# Tuning a minibinder against a Flavobacterium cyclic nucleotide-binding protein

Our starting design was a 63-residue minibinder with three helices, set against a cyclic nucleotide-binding domain-containing protein from Flavobacterium.

Target sequence: MNIIKKVLTSGSFFANKDLPLLEQLANFLFVKKIKKKDILLKEGQINSKIYYVQKGLLRVYRIHEGKEINTWFVKEGEFITSVPSFYYETPSSEYIEAIEECEVLEIKKTTYNMMLKNNLKLALFVIDQLYVNLCEYHDQCQSLRFLTAEKKYEFLKTKKP

Starting binder: HHEPASVETLTKILRRIVETRRLSPVIREMSEEVLAMPDDDPDPEDRRRKQIQAATLIILAAF

In silico complex, binder last:
């Protein structure tokens, strides 16, 4: 942990030698306009993109027994992707659909691959951010498990012999 | 035919990320430095550098 932070703070983040790679990354970053009801990811497709929602609202849903079941809603300021499909490169089990007109920033997996393959310092920044996100999920999971345990305890107290 | 996101668009996005998302301290500090640069700098090279820096930080924050 501390070793990653020490490496990241030991030099300039945006040295002139890095600019050609960074410019290439920036050139692949586009805002995409999405119409209401457009599908950004379909069941069976391999997800190769992360979206940032600049404007609009999207839903994630699955089809179960012929019915659409909404599992998540994503609003302005949030990132959306199908993480298992993105990481494992497996067919998605979910749809991502614009519920209204949207503007999204599209980040391709090929951009990440280019960054990770060609610049160790950039890869260490990604690892550092991933640890922050992991800690946040860990805290969320602990909070949910604590609340669930408290609810179970309250329930058991009302079921007296 | 698509053009890359403008410095104005990327700056707006990065500012919202800094305001709403948990970032590593190093990424947060660098993002704040980029956001402190003037948006209306008349020098095209400085505007392009800000664009590149903002794009990079957004990509890093996407995970």
């Amino acid at each position: 942990m501390n070793i990653i932070k020490k490496v990241l703070t030991s030099g300039s983040f945006f040295a002139n030698k890095d600019l050609p790679l960074l410019e290439q990354l920036a050139n692949f970053l586009f805002v995409k306009k999405i119409k209401k009801k457009d599908i950004l990811l379909k069941e069976g497709q391999i997800n190769s993109k992360i979206y940032y929602v600049q404007k609009g609202l999207l839903r994630v849903y699955r089809i179960h027994e012929g019915k659409e079941i909404n599992t998540w809603f994503v609003k302005e300021g949030e990132f959306i992707t199908s993480v298992p499909s993105f990481y494992y490169e497996t067919p998605s089990s979910e749809y991502i659909e614009a519920i209204e007109e949207c503007e999204v920033l599209e980040i391709k997996k090929t951009t990440y691959n280019m960054m990770l393959k060609n610049n160790l310092k950039l890869a260490l920044f990604v690892i550092d951010q991933l640890y922050v996100n992991l800690c946040e999920y860990h805290d969320q999971c602990q909070s949910l498990r604590f609340l669930t345990a408290e609810k179970k305890y309250e329930f058991l107290k009302t079921k007296k012999p | 035919h698509h053009e890359p996101a403008s410095v104005e668009t990327l700056t707006k996005i990065l500012r919202r990320i800094v305001e709403t998302r948990r970032l590593s301290p190093v990424i947060r500090e660098m993002s704040e430095e980029v956001l402190a640069m003037p948006d209306d700098d008349p020098d095209p090279e400085d505007r392009r550098r800000k664009q590149i820096q903002a794009a990079t930080l957004i990509i890093l924050a996407a995970f």

The binder's first helix lay across the target's strands, at Tyr52, Phe79 and Leu105. Its second leaned on target Phe125, and its third ran along a hydrophobic stretch including target Phe14, Leu22 and Met115. The effects we'll follow were judged at the interfaces of computed structures, and none was measured.

## Trial 1: Gln51Arg

We began in the binder's third helix, where Gln51 had no consistent contact with the target. Predicted affinity after Gln51Arg improved.

The arginine packed on target Ala26 and hydrogen-bonded to its backbone and to target Asn27, while binder Arg48 gave up its own bond to that asparagine. A longer side chain rich in hydrogen-bond donors probably reached partners that glutamine could not. This became the running best.

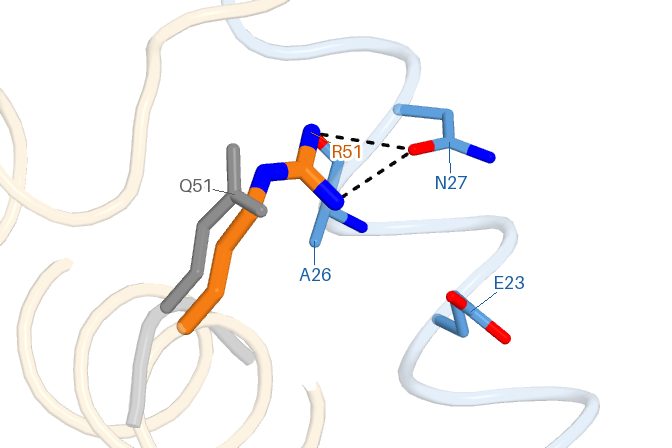
Gln51Arg beside target Glu23, Ala26 and Asn27, with the old side chain gray, the new one orange and target residues blue. Only one of the repeated predictions is pictured each time, with dashes for its possible hydrogen bonds; only those that persist from model to model count as bonds in the text.

## Trial 2: Arg21Lys/Val26Ala/Ile27Leu

The binder's loop residue Arg21 rested on target Phe79. In its second helix, Val26 and Ile27 shared target Phe125, with Ile27 also touching target Gln129. The computed verdict on binding was an improvement.

Those contacts survived, and the new alanine added target Leu8. Perhaps a smaller side chain let the helix settle, though we couldn't separate the three substitutions. All were carried forward.

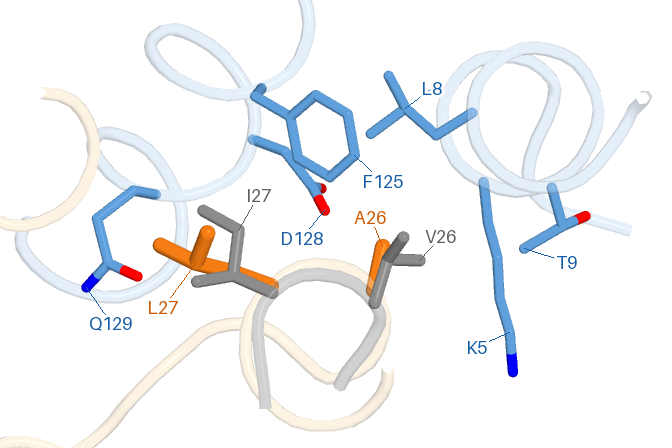
Val26Ala and Ile27Leu near target Leu8, Phe125 and Gln129.

## Trial 3: Glu29Arg/Gln53Ile/Phe63Trp

Binder Glu29 had no steady partner, Gln53 touched target Phe14, and the terminal Phe63 sat among target Ile50, Phe86, Tyr112 and Leu130. With these substitutions, predicted binding was about the same as for the running best.

The arginine grazed target Leu8 and Thr9, the isoleucine added target Phe13, and the tryptophan hydrogen-bonded to target Tyr112. Binder Leu27, however, left target Phe125. Gains and losses may have cancelled, and none of the three was kept.

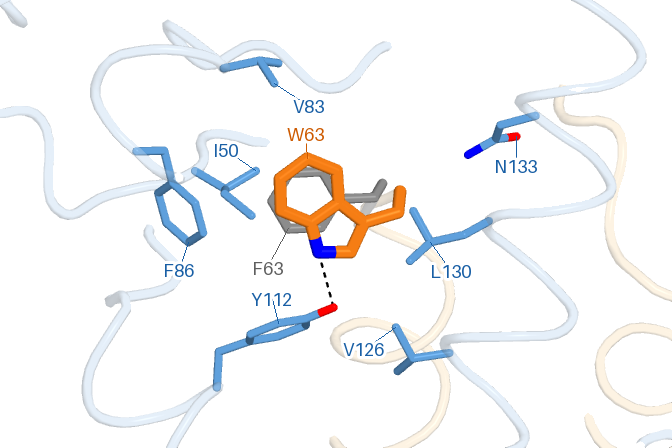
Phe63Trp among target Ile50, Phe86, Tyr112 and Leu130.

## Trial 4: Thr9Val

Thr9, in the binder's first helix, only brushed target Val31 and Gln54. The valine variant was predicted to perform like the running best.

Valine has much the same shape and brushed the same residues, suggesting that the hydroxyl contributed little here. Threonine stayed.

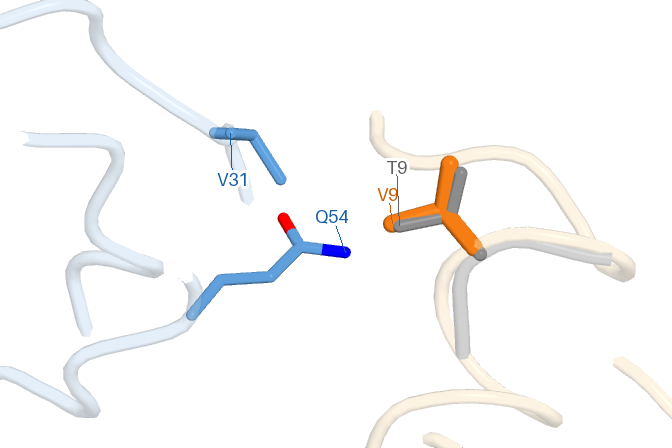
Thr9Val beside target Val31 and Gln54.

## Trial 5: Met30Lys/Ile52Ala

Binder Met30 lay against target Phe13 and Phe125, and binder Ile52 against target Leu19, Leu22 and Glu23. Between this variant and the running best, the better predicted binder was the variant.

Lysine kept both aromatic partners, as its long hydrocarbon stem allows. Alanine let go of target Leu19, while binder Thr56 gained target Leu22. Less bulk may have seated the third helix more snugly, although either substitution could be responsible. Both were carried forward.

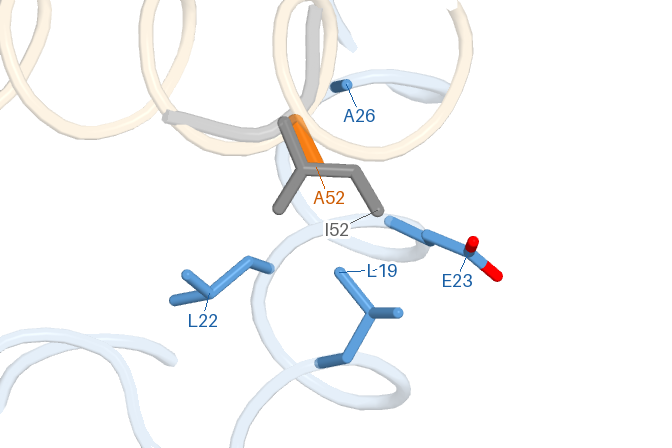
Ile52Ala facing target Leu19, Leu22 and Glu23.

## Trial 6: Lys12Gln/Arg49Trp/Ala55Phe

On the binder, Lys12 skimmed target Gln54, Arg49 touched target Leu19, and Ala55 sat against target Ala26. Predicted affinity after these substitutions fell sharply.

The glutamine found no steady partner, the tryptophan added target Phe14, and the phenylalanine reached target Leu25, Leu29 and Thr111. Meanwhile, binder Leu10, Thr56 and Ile59 each lost packing. The large rings may have wedged the surfaces apart, so new contacts need not mean a better fit. The set was dropped.

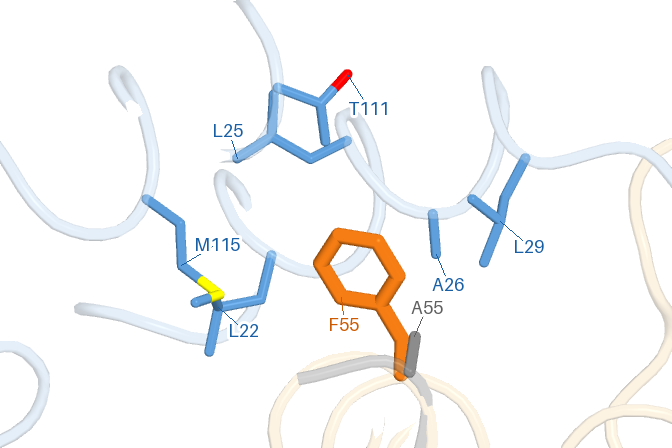
Ala55Phe among target Leu25, Ala26, Leu29 and Thr111.

## Trial 7: Thr9Val

This substitution returned, now in a binder carrying Lys30 and Ala52. Thr9 still only brushed target Val31 and Gln54. This time the computed binding verdict was much worse.

Valine packed on target Val31, and the distant binder Ala26 lost target Phe125. These small shifts don't explain the drop, but evidently an outcome need not transfer between backgrounds. Threonine stayed again.

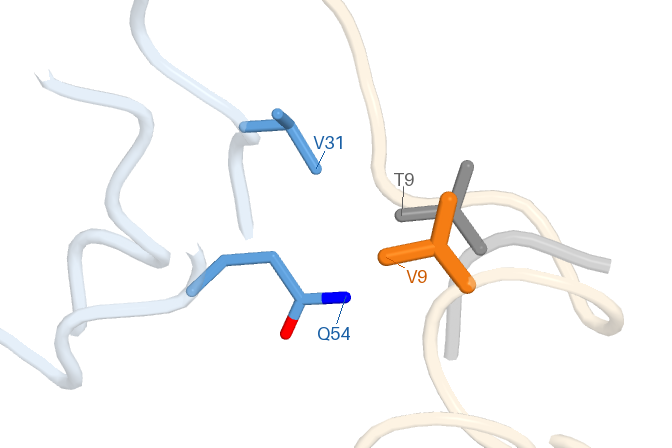
Thr9Val with target Val31 and Gln54.

## Trial 8: Arg22Lys/Ala52Val/Ala62Leu

Binder Arg22 touched target Val132 and bonded through its backbone to target Gln129. Binder Ala52 faced target Leu22 and Glu23, and Ala62 faced target Ile50 and Phe79. With all three replaced, modelled binding was weaker than for the running best.

The lysine kept the backbone bond, the valine added target Phe14 and Leu19, and the leucine added target Ile107 and Tyr112. Yet binder Thr56, Ile58 and Ile59 each lost a partner, suggesting that extra bulk displaced the third helix. None was kept.

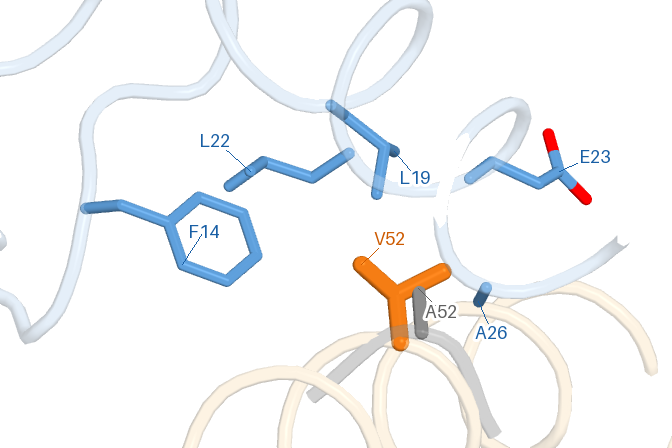
Ala52Val near target Phe14, Leu19, Leu22 and Glu23.

## Trial 9: Ser24Met

Just before the binder's second helix, Ser24 hydrogen-bonded to target Asp128 and, through its backbone, to target Gln129. The methionine variant was predicted to underperform the running best.

Methionine packed on target Phe125, Asp128 and Val132, but both hydrogen bonds vanished, and binder Ala26 and Leu27 lost packing. The small hydroxyl side chain probably anchored this turn, and serine was retained.

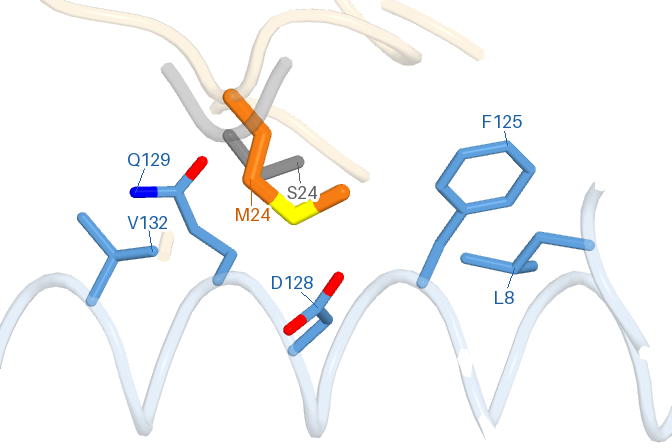
Ser24Met near target Phe125, Asp128, Gln129 and Val132.

## Trial 10: Pro4Ser/Arg48Ser

Near the binder's N-terminus, Pro4 lay on target Asn27 and Phe30, while binder Arg48 made only glancing contact with target Glu23. Of the two designs, the better predicted binder was the running best, by a wide margin.

Ser48 had no steady contact. Ser4 abandoned the proline's packing and bonded to the backbone of target Ala26, as binder Arg51 lost its bond there. Losing the rigid ring may have unsettled this corner, though it wasn't tested alone. Both substitutions were discarded.

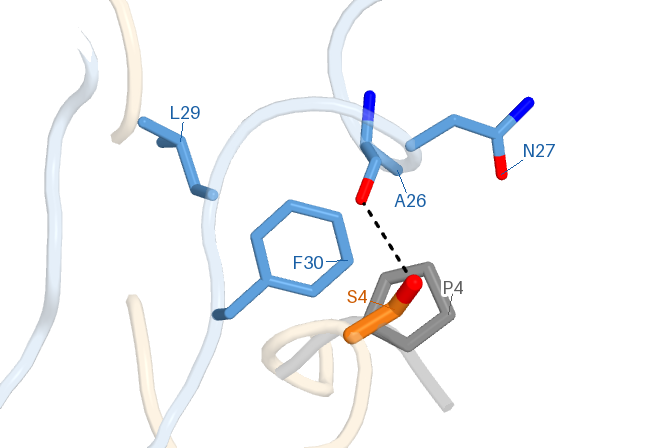
Pro4Ser beside target Ala26, Asn27 and Phe30.

## Trial 11: Ala26Leu

The binder's own Ala26 nestled against target Leu8 and Phe125. Expected affinity after Ala26Leu was greatly reduced.

Leucine touched target Leu8 and Thr9 but not Phe125. Far away, binder Arg51 lost its hold on the target's Ala26. Leucine was probably too large and shifted the whole binder, which fits the earlier gain when valine gave way to alanine. Alanine stayed.

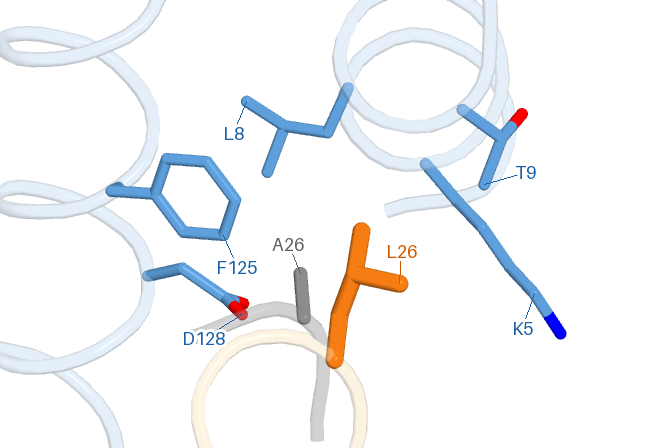
Binder Ala26Leu near target Leu8, Thr9 and Phe125.

## Trial 12: Ile13Met/Arg22Pro/Ala55Lys

Binder Ile13 packed on target Tyr52, Gln54 and Leu105. Binder Arg22 met target Gln129 and Val132, and Ala55 met target Ala26. The predicted verdict on binding was far worse.

Methionine kept the same partners, proline traded target Val132 for Glu136, and lysine bonded to the backbone of target Ala26. The binder's N-terminal grip loosened, including Ala5's backbone pairing with target Leu29. The lysine, which now touched that leucine, may have intruded, but the cause wasn't isolated. Nothing was kept.

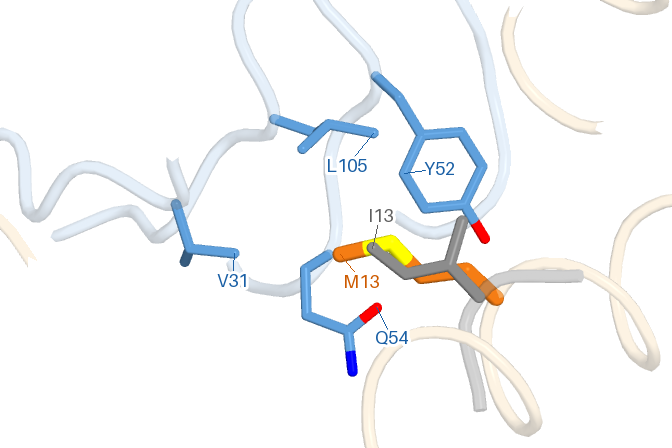
Ile13Met against target Tyr52, Gln54 and Leu105.

## Trial 13: Ile59Leu

Ile59, in the binder's third helix, sat among target Leu29, Ile107, Tyr112 and Met115. With leucine in place, computed binding roughly matched the running best.

Leucine exchanged target Tyr112 for Leu25 and kept the other partners. This hydrophobic patch apparently accepted either branching pattern, and isoleucine remained.

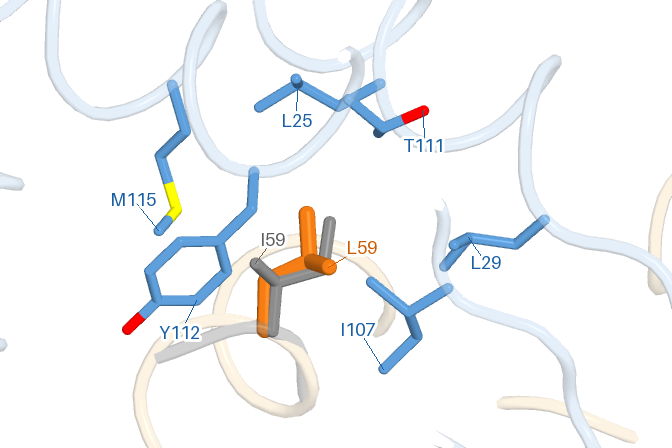
Ile59Leu among target Leu25, Leu29, Ile107, Tyr112 and Met115.

## Trial 14: Thr56Val/Ile58Trp/Ala62Arg

Along the same binder helix, Thr56 touched target Leu22, Leu25 and Leu122, Ile58 touched target Phe79, and Ala62 touched target Ile50 and Phe79. The variant was predicted to fall far short of the running best.

Valine added target Phe14, tryptophan spread onto target Leu29, Tyr52, Leu105 and Ile107, and arginine kept alanine's partners. Binder Leu10 lost target Leu105. Crowding by the tryptophan or a charge in hydrophobic surroundings could account for the result. All three were dropped.

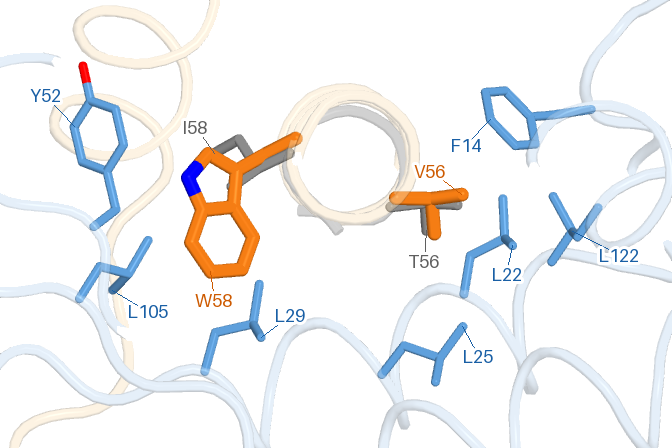
Thr56Val and Ile58Trp near target Leu22, Leu25, Tyr52 and Leu105.

## Trial 15: Gln53Ser

Binder Gln53 rested on target Phe14. Comparing the serine variant with the running best, the predictions strongly preferred the running best.

Serine kept target Phe14 and added Leu22, while binder Leu10, Arg16 and Ala26 lost packing elsewhere. The local contacts don't explain this. Since isoleucine was tolerated in an earlier combination, size or helix-forming tendency may matter more here than polarity. Glutamine stayed.

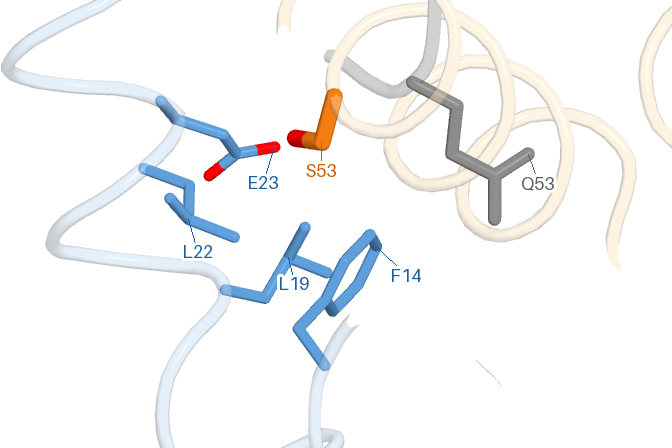
Gln53Ser beside target Phe14 and Leu22.

## Trial 16: Arg51Lys/Leu60Asn

Binder Arg51 hydrogen-bonded to target Ala26 and Asn27, and binder Leu60 packed on target Met115, Leu122 and Phe125. Predicted affinity after this pair dropped steeply.

The variant could not be placed on the target with confidence, so its contacts were unknown. Asparagine would put a polar amide into a greasy patch, and lysine lacks arginine's broad hydrogen-bonding head. Either might have been costly, and neither was kept.

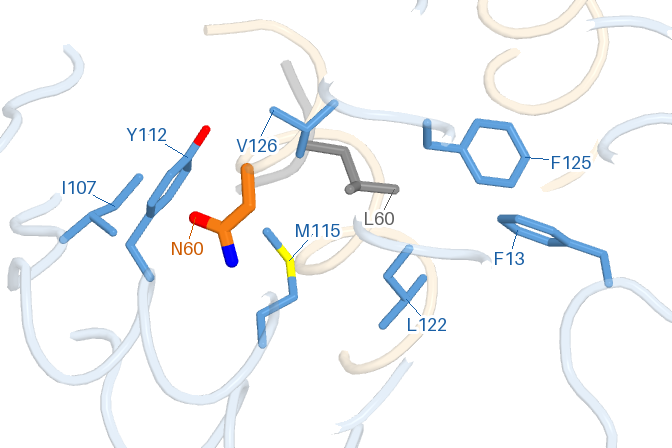
Leu60Asn, laid onto the earlier design's pose, near target Met115, Leu122 and Phe125.

## Trial 17: Pro4Ala/Arg16Leu

Binder Pro4 lay on target Asn27 and Phe30, while binder Arg16 packed on target Glu76 and Gly77 and formed a salt bridge with the glutamate. The modelled binding verdict was much worse.

Alanine preserved the proline's contacts, but leucine merely grazed target Tyr52 and Gly77. The missing salt bridge was a likely cause, although lost proline rigidity may have contributed. Both were left behind.

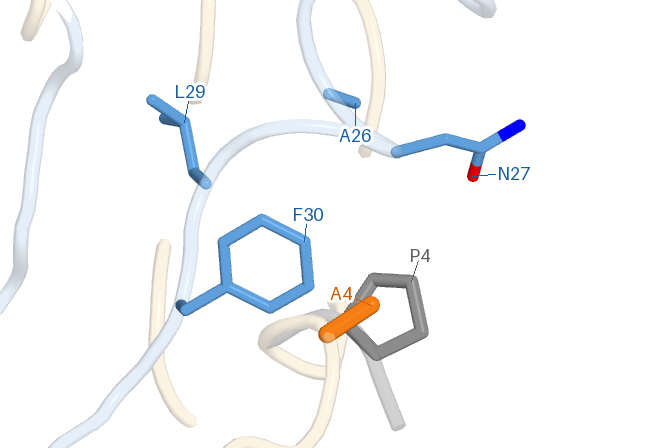
Pro4Ala beside target Asn27 and Phe30.

## The resulting design

The best design overall came from trial 5 and carried Arg21Lys/Val26Ala/Ile27Leu/Met30Lys/Gln51Arg/Ile52Ala. It was predicted to bind far better than the start, with a confidently modelled interface.

Final binder: HHEPASVETLTKILRRIVETKRLSPALREKSEEVLAMPDDDPDPEDRRRKRAQAATLIILAAF

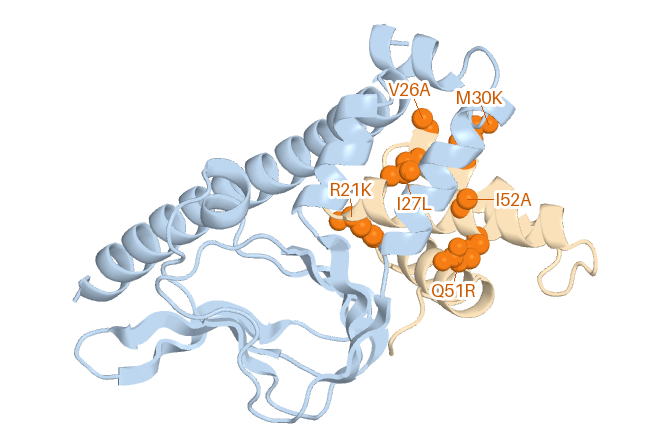
The whole final complex, with the target pale blue, the binder pale orange and side chains that differ from the start as orange spheres.

## What this target wants

The predictions favor a hydrophobic core built from the binder's Leu57, Ile58, Leu60 and aromatic Phe63, with isoleucine or leucine at 59. Binder Leu10, Ile13 and Ile17 covered the target's strands, while Leu27 and Lys30's stem lay on target Phe125.

Around that core, they favor well-placed polar anchors: binder Arg51 for target Ala26 and Asn27, Ser24 for target Asp128, and probably Arg16 for target Glu76. They also favor keeping binder Pro4, Thr9 and Gln53, for less certain reasons.

Where the helices come close to the target, the predictions favor alanine, most clearly at binder position 26 and, from combined substitutions only, at 52, 55 and 62. They argue against bulk at those sites and, more tentatively, against polar groups in the core, because side chains that gained contacts locally often came with lost packing elsewhere.